Replacements in a minibinder against a SUKH-4 family immunity protein

Target sequence: MITHNQLADAFGEENIVLLDDQKARTAHLSTKDLHLLTQVGLPRYAGPLFTTEVSQDGPGLFDIEEFEANGILNRVIFLGGPESDPYARFFLDTREGFVVLMMMTSAGSEAELVNTTLDAFVEFIYHIGRRYQSPEPETLAEVRQETDALESRLRERDAHAFREPEAWWHMAIDAIRQQGEMKHS

Starting binder, 69 residues: FNVRVYSARLIEEEENSVRLLLSAINEDGEDIEVNAFIKLVYAKDGDIYVQVLADSKDGVMFLRRRIGR

Predicted starting complex, target first:
Amino acid sequence: MITHNQLADAFGEENIVLLDDQKARTAHLSTKDLHLLTQVGLPRYAGPLFTTEVSQDGPGLFDIEEFEANGILNRVIFLGGPESDPYARFFLDTREGFVVLMMMTSAGSEAELVNTTLDAFVEFIYHIGRRYQSPEPETLAEVRQETDALESRLRERDAHAFREPEAWWHMAIDAIRQQGEMKHS
Amino acid sequence: FNVRVYSARLIEEEENSVRLLLSAINEDGEDIEVNAFIKLVYAKDGDIYVQVLADSKDGVMFLRRRIGR
Repeated sequence: MITHNQLADAFGEENIVLLDDQKARTAHLSTKDLHLLTQVGLPRYAGPLFTTEVSQDGPGLFDIEEFEANGILNRVIFLGGPESDPYARFFLDTREGFVVLMMMTSAGSEAELVNTTLDAFVEFIYHIGRRYQSPEPETLAEVRQETDALESRLRERDAHAFREPEAWWHMAIDAIRQQGEMKHS
Repeated sequence: FNVRVYSARLIEEEENSVRLLLSAINEDGEDIEVNAFIKLVYAKDGDIYVQVLADSKDGVMFLRRRIGR
């Protein structure tokens, strides 16, 4: 599990956002997810694929949404999104513990799986954010090796994040790989 | 990330993706080059996803969207 100190070392202490105690009391989080959001936190910016600072018009960070479907009360907590798409939004599903992506423009939209746990999501954000902070390797072979190592680590941590070629992290890693190709050609 | 594109050169084309080198004018009036990559991914259920990556000295844009069947 990524620690608060690891996030703070990577992104700066002032750039780590924590769920406040008042919202935490009403969120009905598991013990692990409560610890992650209140004690570990999320970075305000971890590169173009994740920021808490995306929306100008929409839910605020950690806003809790409740809705009833088929007699079941569902609760989600807004975590952030990719920098360039304010319609793509990451939520924690507090009932099942999944991190999901919701698209405001999807007809009959359903949540799509991003990570099986919040812990895995924070770890993905950490490693991907650190990739964007790292100096660009000198050669194409080096950048390919670094991307392969990143992908392998993430697949080992949460293989479900890569179960389909269209899955969020699968397409995100493909984009990171292509970015390396473009910078070295 | 607002640019006015005035030229596009095809760098590479594959079955489901293209790479373009765009010449554009940024918000500051400067000529910049933008490396663009556009990819389609076909899901098993028939949905189509588009990925757009644009990378320049002014920043990086990443967009992933479901666009239909």

The target is a SUKH-4 family immunity protein from Actinomycetes. The site centres on a helical stretch from W168 to K183, bordered by strand residue E112 and loops carrying P48, L49, S84, D85, E164 and E166. The binder meets it with a sheet, mainly strands 3 to 5. All structures and binding outcomes here are computational estimates, and none has been measured. Each variant is built on and compared with the incumbent, the best design so far, and every replacement is in the binder.

Would A43P, in strand 3, make predicted binding weaker or stronger?

Result: Much weaker, most likely. A43 rests against target E166, whereas the proline variant has no reliable docking position. Proline lacks a backbone NH and may distort the strand.

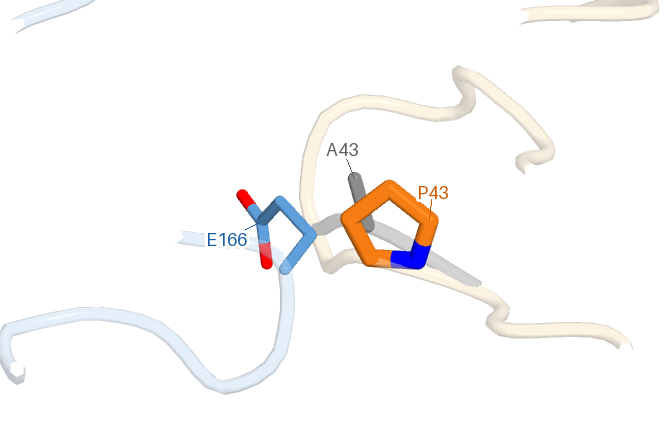
A43P beside target E166, with the old side chain gray, the new one orange and target residues blue. The close-ups each come from a single predicted structure, whose polar contacts are dashed; the text counts only contacts that most of the models share.

Do M61V, in strand 5, and R66L leave binding intact?

Result: No, they are predicted to impair it severely. M61 lies against target S84, R66 has no steady partner, and the variant cannot be placed confidently. Valine may be too short to reach S84, but either replacement could be responsible.

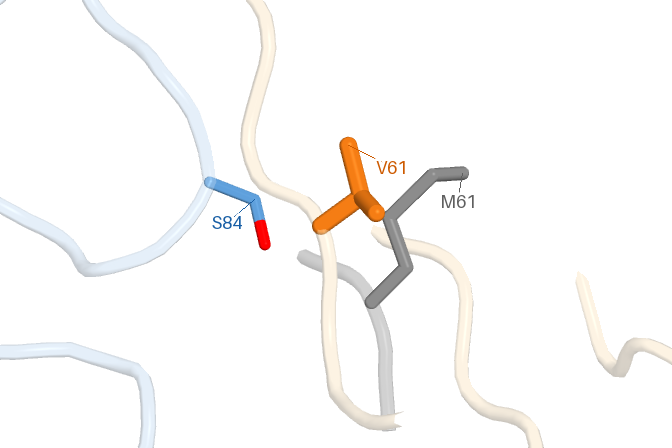
M61V beside target S84.

What do F37I and K39Y, in strand 3, do to affinity together with R66N?

Result: They reduce it sharply, by prediction, leaving no dependable pose. In the incumbent, F37 packs against target Q178 and K39 forms a salt bridge with target D174. Tyrosine cannot supply that positive charge, a plausible cost, though the replacements are not separated.

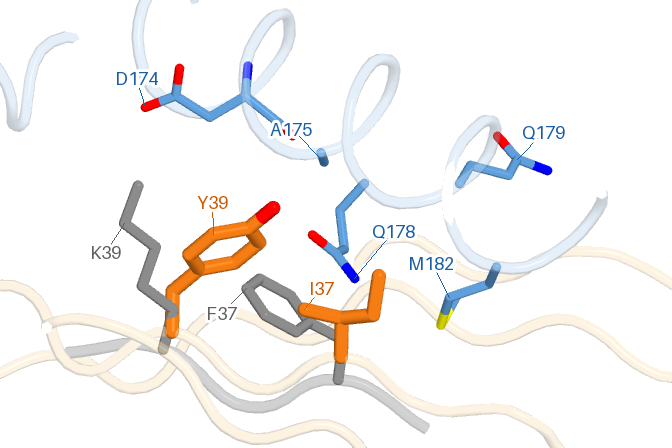
K39Y and F37I, overlaid on the earlier pose, with target D174, A175, Q178, Q179 and M182.

Would the loop replacement K44R weaken or strengthen modelled binding?

Result: Probably neither; the two are roughly equal. K44 only grazes target E164, while arginine forms a salt bridge with it, and binder Q51 gains packing on target M171. An exposed ion pair may add little because water competes for both charges. The starting design remains the incumbent.

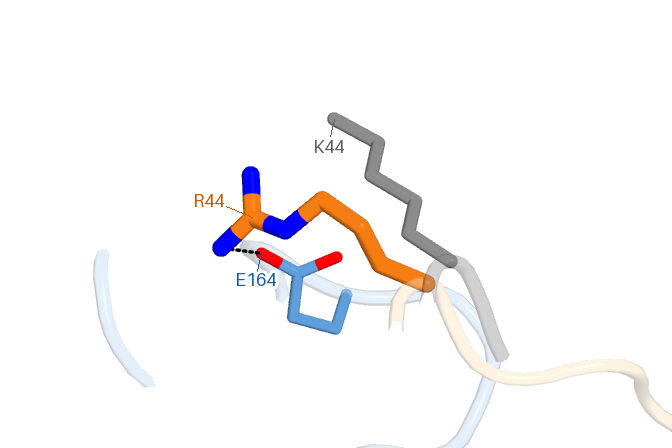
K44R beside target E164.

Does Q51M, in strand 4, preserve binding?

Result: Yes, and it is predicted to improve it. Glutamine hydrogen-bonds to the backbone of target M171 and touches A175. Methionine gives up that bond but packs against M171, D174 and A175, and binder L53 now reaches A175 too. A flexible nonpolar chain seems to suit this largely hydrophobic helix face better than an amide. Q51M is carried forward.

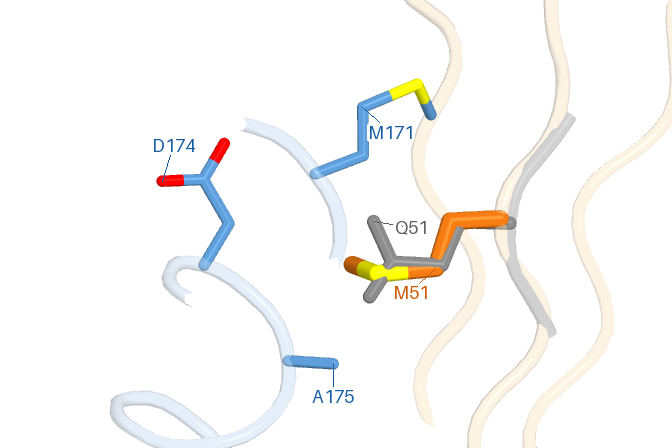
Q51M with target M171, D174 and A175.

What happens to affinity with S7E, in strand 1, and D31E, in strand 3?

Result: It is predicted to fall steeply. Neither original residue holds a steady contact with the target, yet the variant has no convincing pose. The contacts do not explain this.

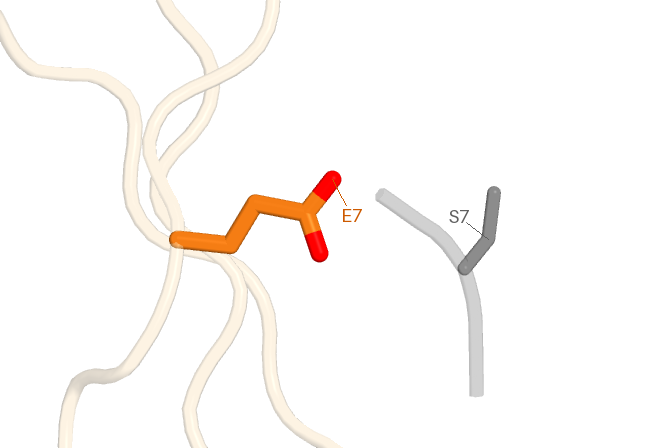
S7E, overlaid on the earlier pose, with no target residue near enough to show.

Would a variant with R19S, in strand 2, and F62M and R64K, in strand 5, be predicted to bind more weakly or more strongly?

Result: Far more weakly, most likely, and its placement is uncertain. R19 touches target M182 and hydrogen-bonds to S185. F62 sits among target L49, W168, M171, A172 and A175. R64 pairs with target E112, hydrogen-bonds to the E166 backbone and lies against W168 and M171. Serine lacks the reach, methionine the ring and lysine the broad guanidinium group, so any of them could contribute.

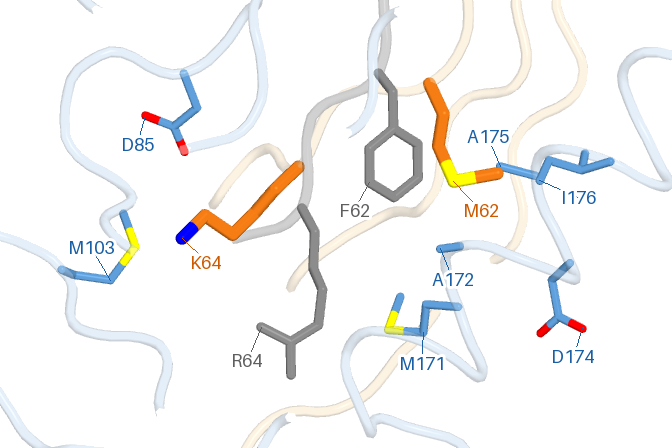
R64K and F62M, overlaid on the earlier pose, with target residues including M171, A172 and A175.

Does binding survive A43L and K44N intact?

Result: No, the model has it badly impaired. Leucine still touches target E166, but asparagine loses the salt bridge that K44 makes with target E164 in this incumbent. Binder V41 also loses target P165 and M51 loses D174, although F37 gains M182. Leucine's bulk may shift the sheet, or the missing charge may matter.

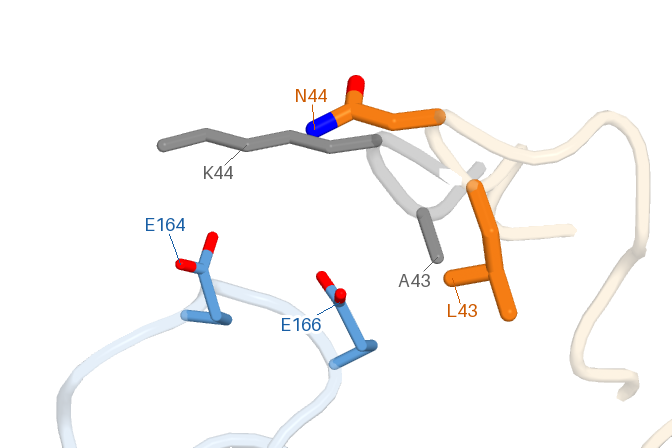
A43L and K44N with target E164 and E166.

How does affinity respond to L53T, in strand 4, with R64M and R66H?

Result: It is expected to drop greatly, and no trustworthy pose emerges. L53 covers target A175, Q178, Q179 and M182, which the smaller, polar threonine probably cannot match. Methionine cannot reproduce the salt bridge from R64 to target E112, and mostly neutral histidine is a poor substitute for R66, here paired with target E110. Their separate costs are unknown.

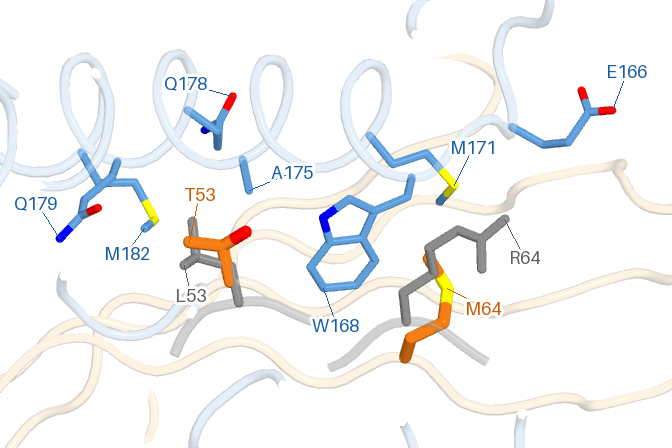
R64M and L53T, overlaid on the earlier pose, with target residues including W168, M171, Q178 and M182.

Would the variant with F1M, at the binder's N-terminus, be expected to bind more weakly or more strongly?

Result: Probably about equally. Neither side chain steadily touches the target, and added packing of binder F37 on target M182 brings no clear benefit. The incumbent stays.

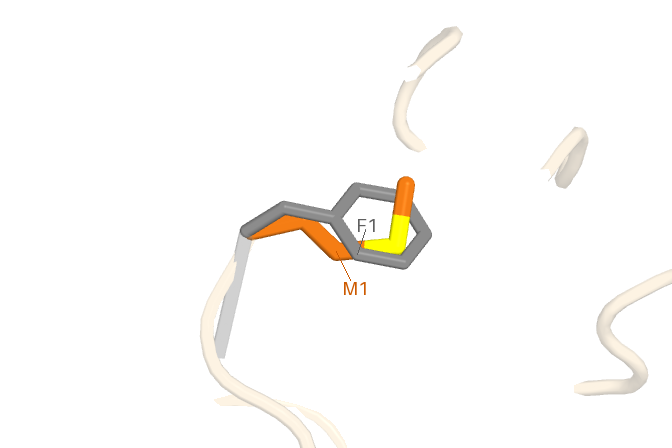
F1M, with no target residue close enough to draw.

Do F37Y, F62V and R64G leave binding intact?

Result: No, they are predicted to damage it heavily, with no confident docking. Tyrosine adds a hydroxyl to the ring that meets target Q178. More drastically, valine shrinks the side chain beside target W168 and A172, and glycine removes the one reaching E112. Those losses are the likelier causes, though neither is isolated.

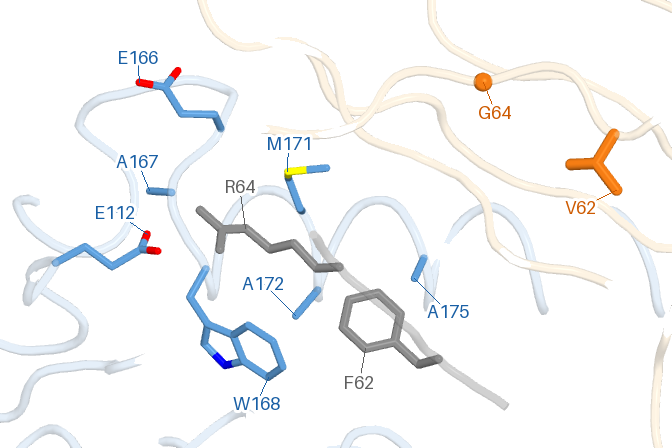
F62V and R64G, overlaid on the earlier pose, with target residues including E112, W168 and A172.

What do E13R, in strand 1, and D47S, in strand 4, do to affinity?

Result: They raise it, according to the prediction. Neither position has a steady target contact before or after, so direct contacts offer no explanation. Both make the binder less negative, which might help near a site rich in acidic residues. The pair is carried forward.

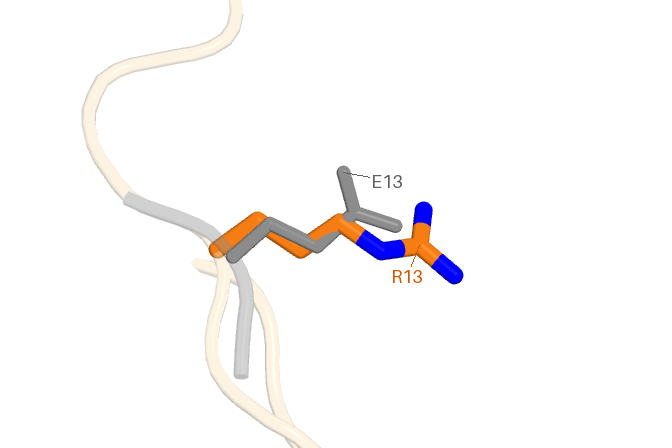
E13R, with no target residue within drawing range.

Would the variant with K39R and R64Y be predicted to bind more weakly or more strongly than the new incumbent?

Result: Much more weakly, most likely, with no settled binding position. Arginine keeps the charge that K39 offers target D174, whereas tyrosine removes the charge facing target E112 and puts a rigid ring near W168. R64Y is the stronger suspect, but K39R is not cleared.

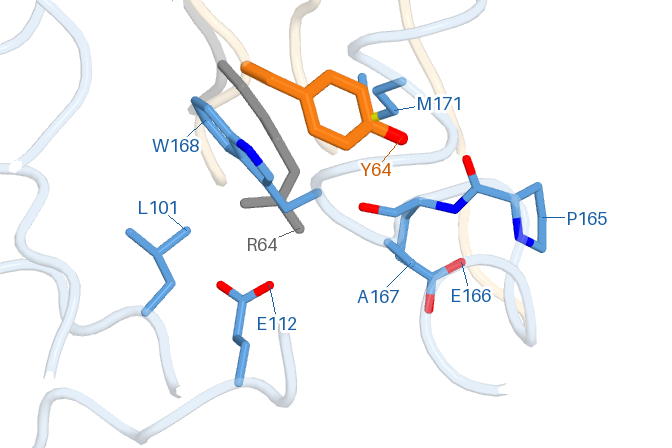
R64Y, overlaid on the earlier pose, with target residues including E112, E166, W168 and M171.

Do F1M, S7E and D31E together preserve binding?

Result: Yes, and they are predicted to improve it. None of these positions steadily contacts the target, before or after. Earlier, F1M alone changed little and the other two fared very poorly, but that incumbent lacked E13R and D47S. The effect apparently depends on the surrounding sequence, in a way the contacts cannot explain. All three are carried forward.

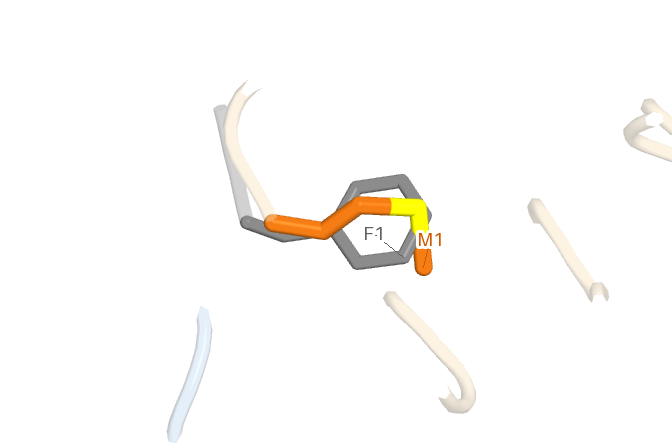
F1M, with no target residue near enough to appear.

What is the effect on affinity of R19F with R64H?

Result: A predicted reduction. Phenylalanine keeps the packing on target M182 but loses the hydrogen bond to S185. Histidine still touches target W168 and M171, but it trades the E112 salt bridge for a hydrogen bond and packing, and loses the bond to the E166 backbone. Binder F62 gains a backbone hydrogen bond to target S84, while D55 loses packing on Q179. The arginines' polar contacts probably account for the difference.

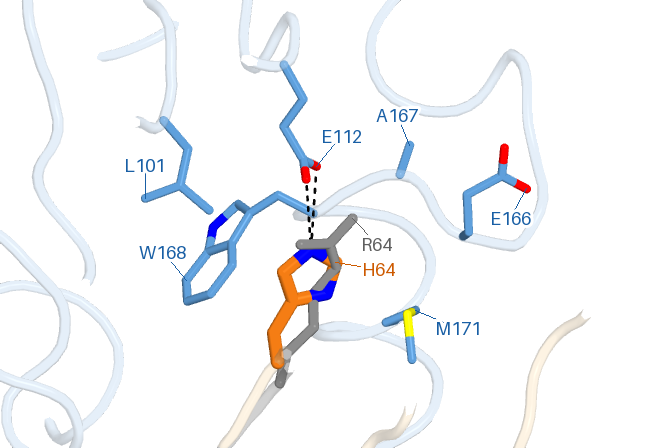
R64H with target L101, E112, E166, A167, W168 and M171.

Would F37L weaken or strengthen computed binding?

Result: Probably neither. Leucine packs against target Q178 as phenylalanine does, suggesting that an aromatic ring is unnecessary here. The incumbent keeps F37.

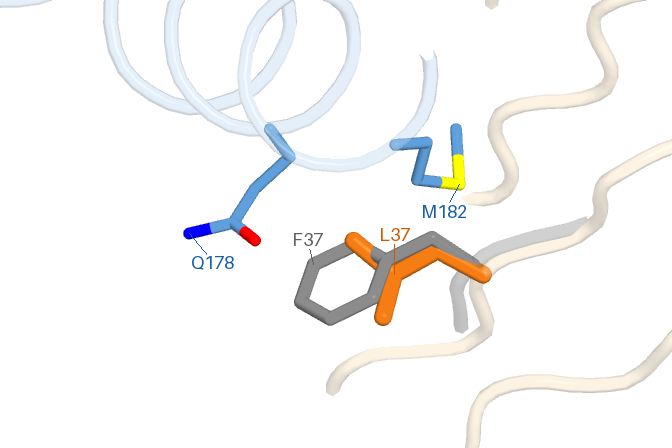
F37L with target Q178 and M182.

The best design overall carries F1M, S7E, E13R, D31E, D47S and Q51M. It has a confidently modelled interface and is predicted to bind far better than the starting binder.

Final sequence: MNVRVYEARLIEREENSVRLLLSAINEDGEEIEVNAFIKLVYAKDGSIYVMVLADSKDGVMFLRRRIGR

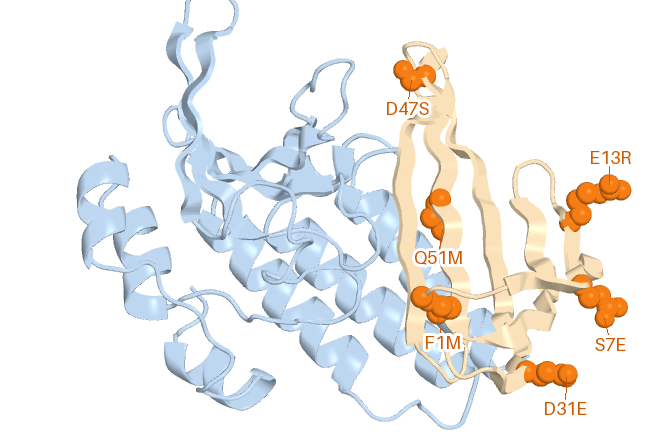
The final complex, with the target pale blue, the binder pale orange and side chains that differ from the start as orange spheres.

Against this target, the predictions favor a sheet that lays nonpolar side chains along the helix: methionine at binder position 51 over target M171 and A175, leucine at 53 toward M182, and phenylalanine at 62 beside L49 and W168. Binder V41 and Y49 also cover target M171, and position 37 accepts phenylalanine or leucine. Of the improvements, only Q51M is isolated by a single replacement.

Around that core, they favor positive side chains facing the target's acids: binder K39 at D174, R64 at E112, R65 at D85, and lysine or arginine at 44 near E164. Binder R19 and D55 add hydrogen bonds to target S185 and Q179. Every variant that replaces R64 fares worse, although each carries other changes too.

The predictions argue against proline at 43 and, less certainly, against bulk there, smaller residues at 53, 61 or 62, and loss of those positive charges. Replacements away from the interface can shift the predicted outcome either way, so they need judging in the full sequence that will carry them.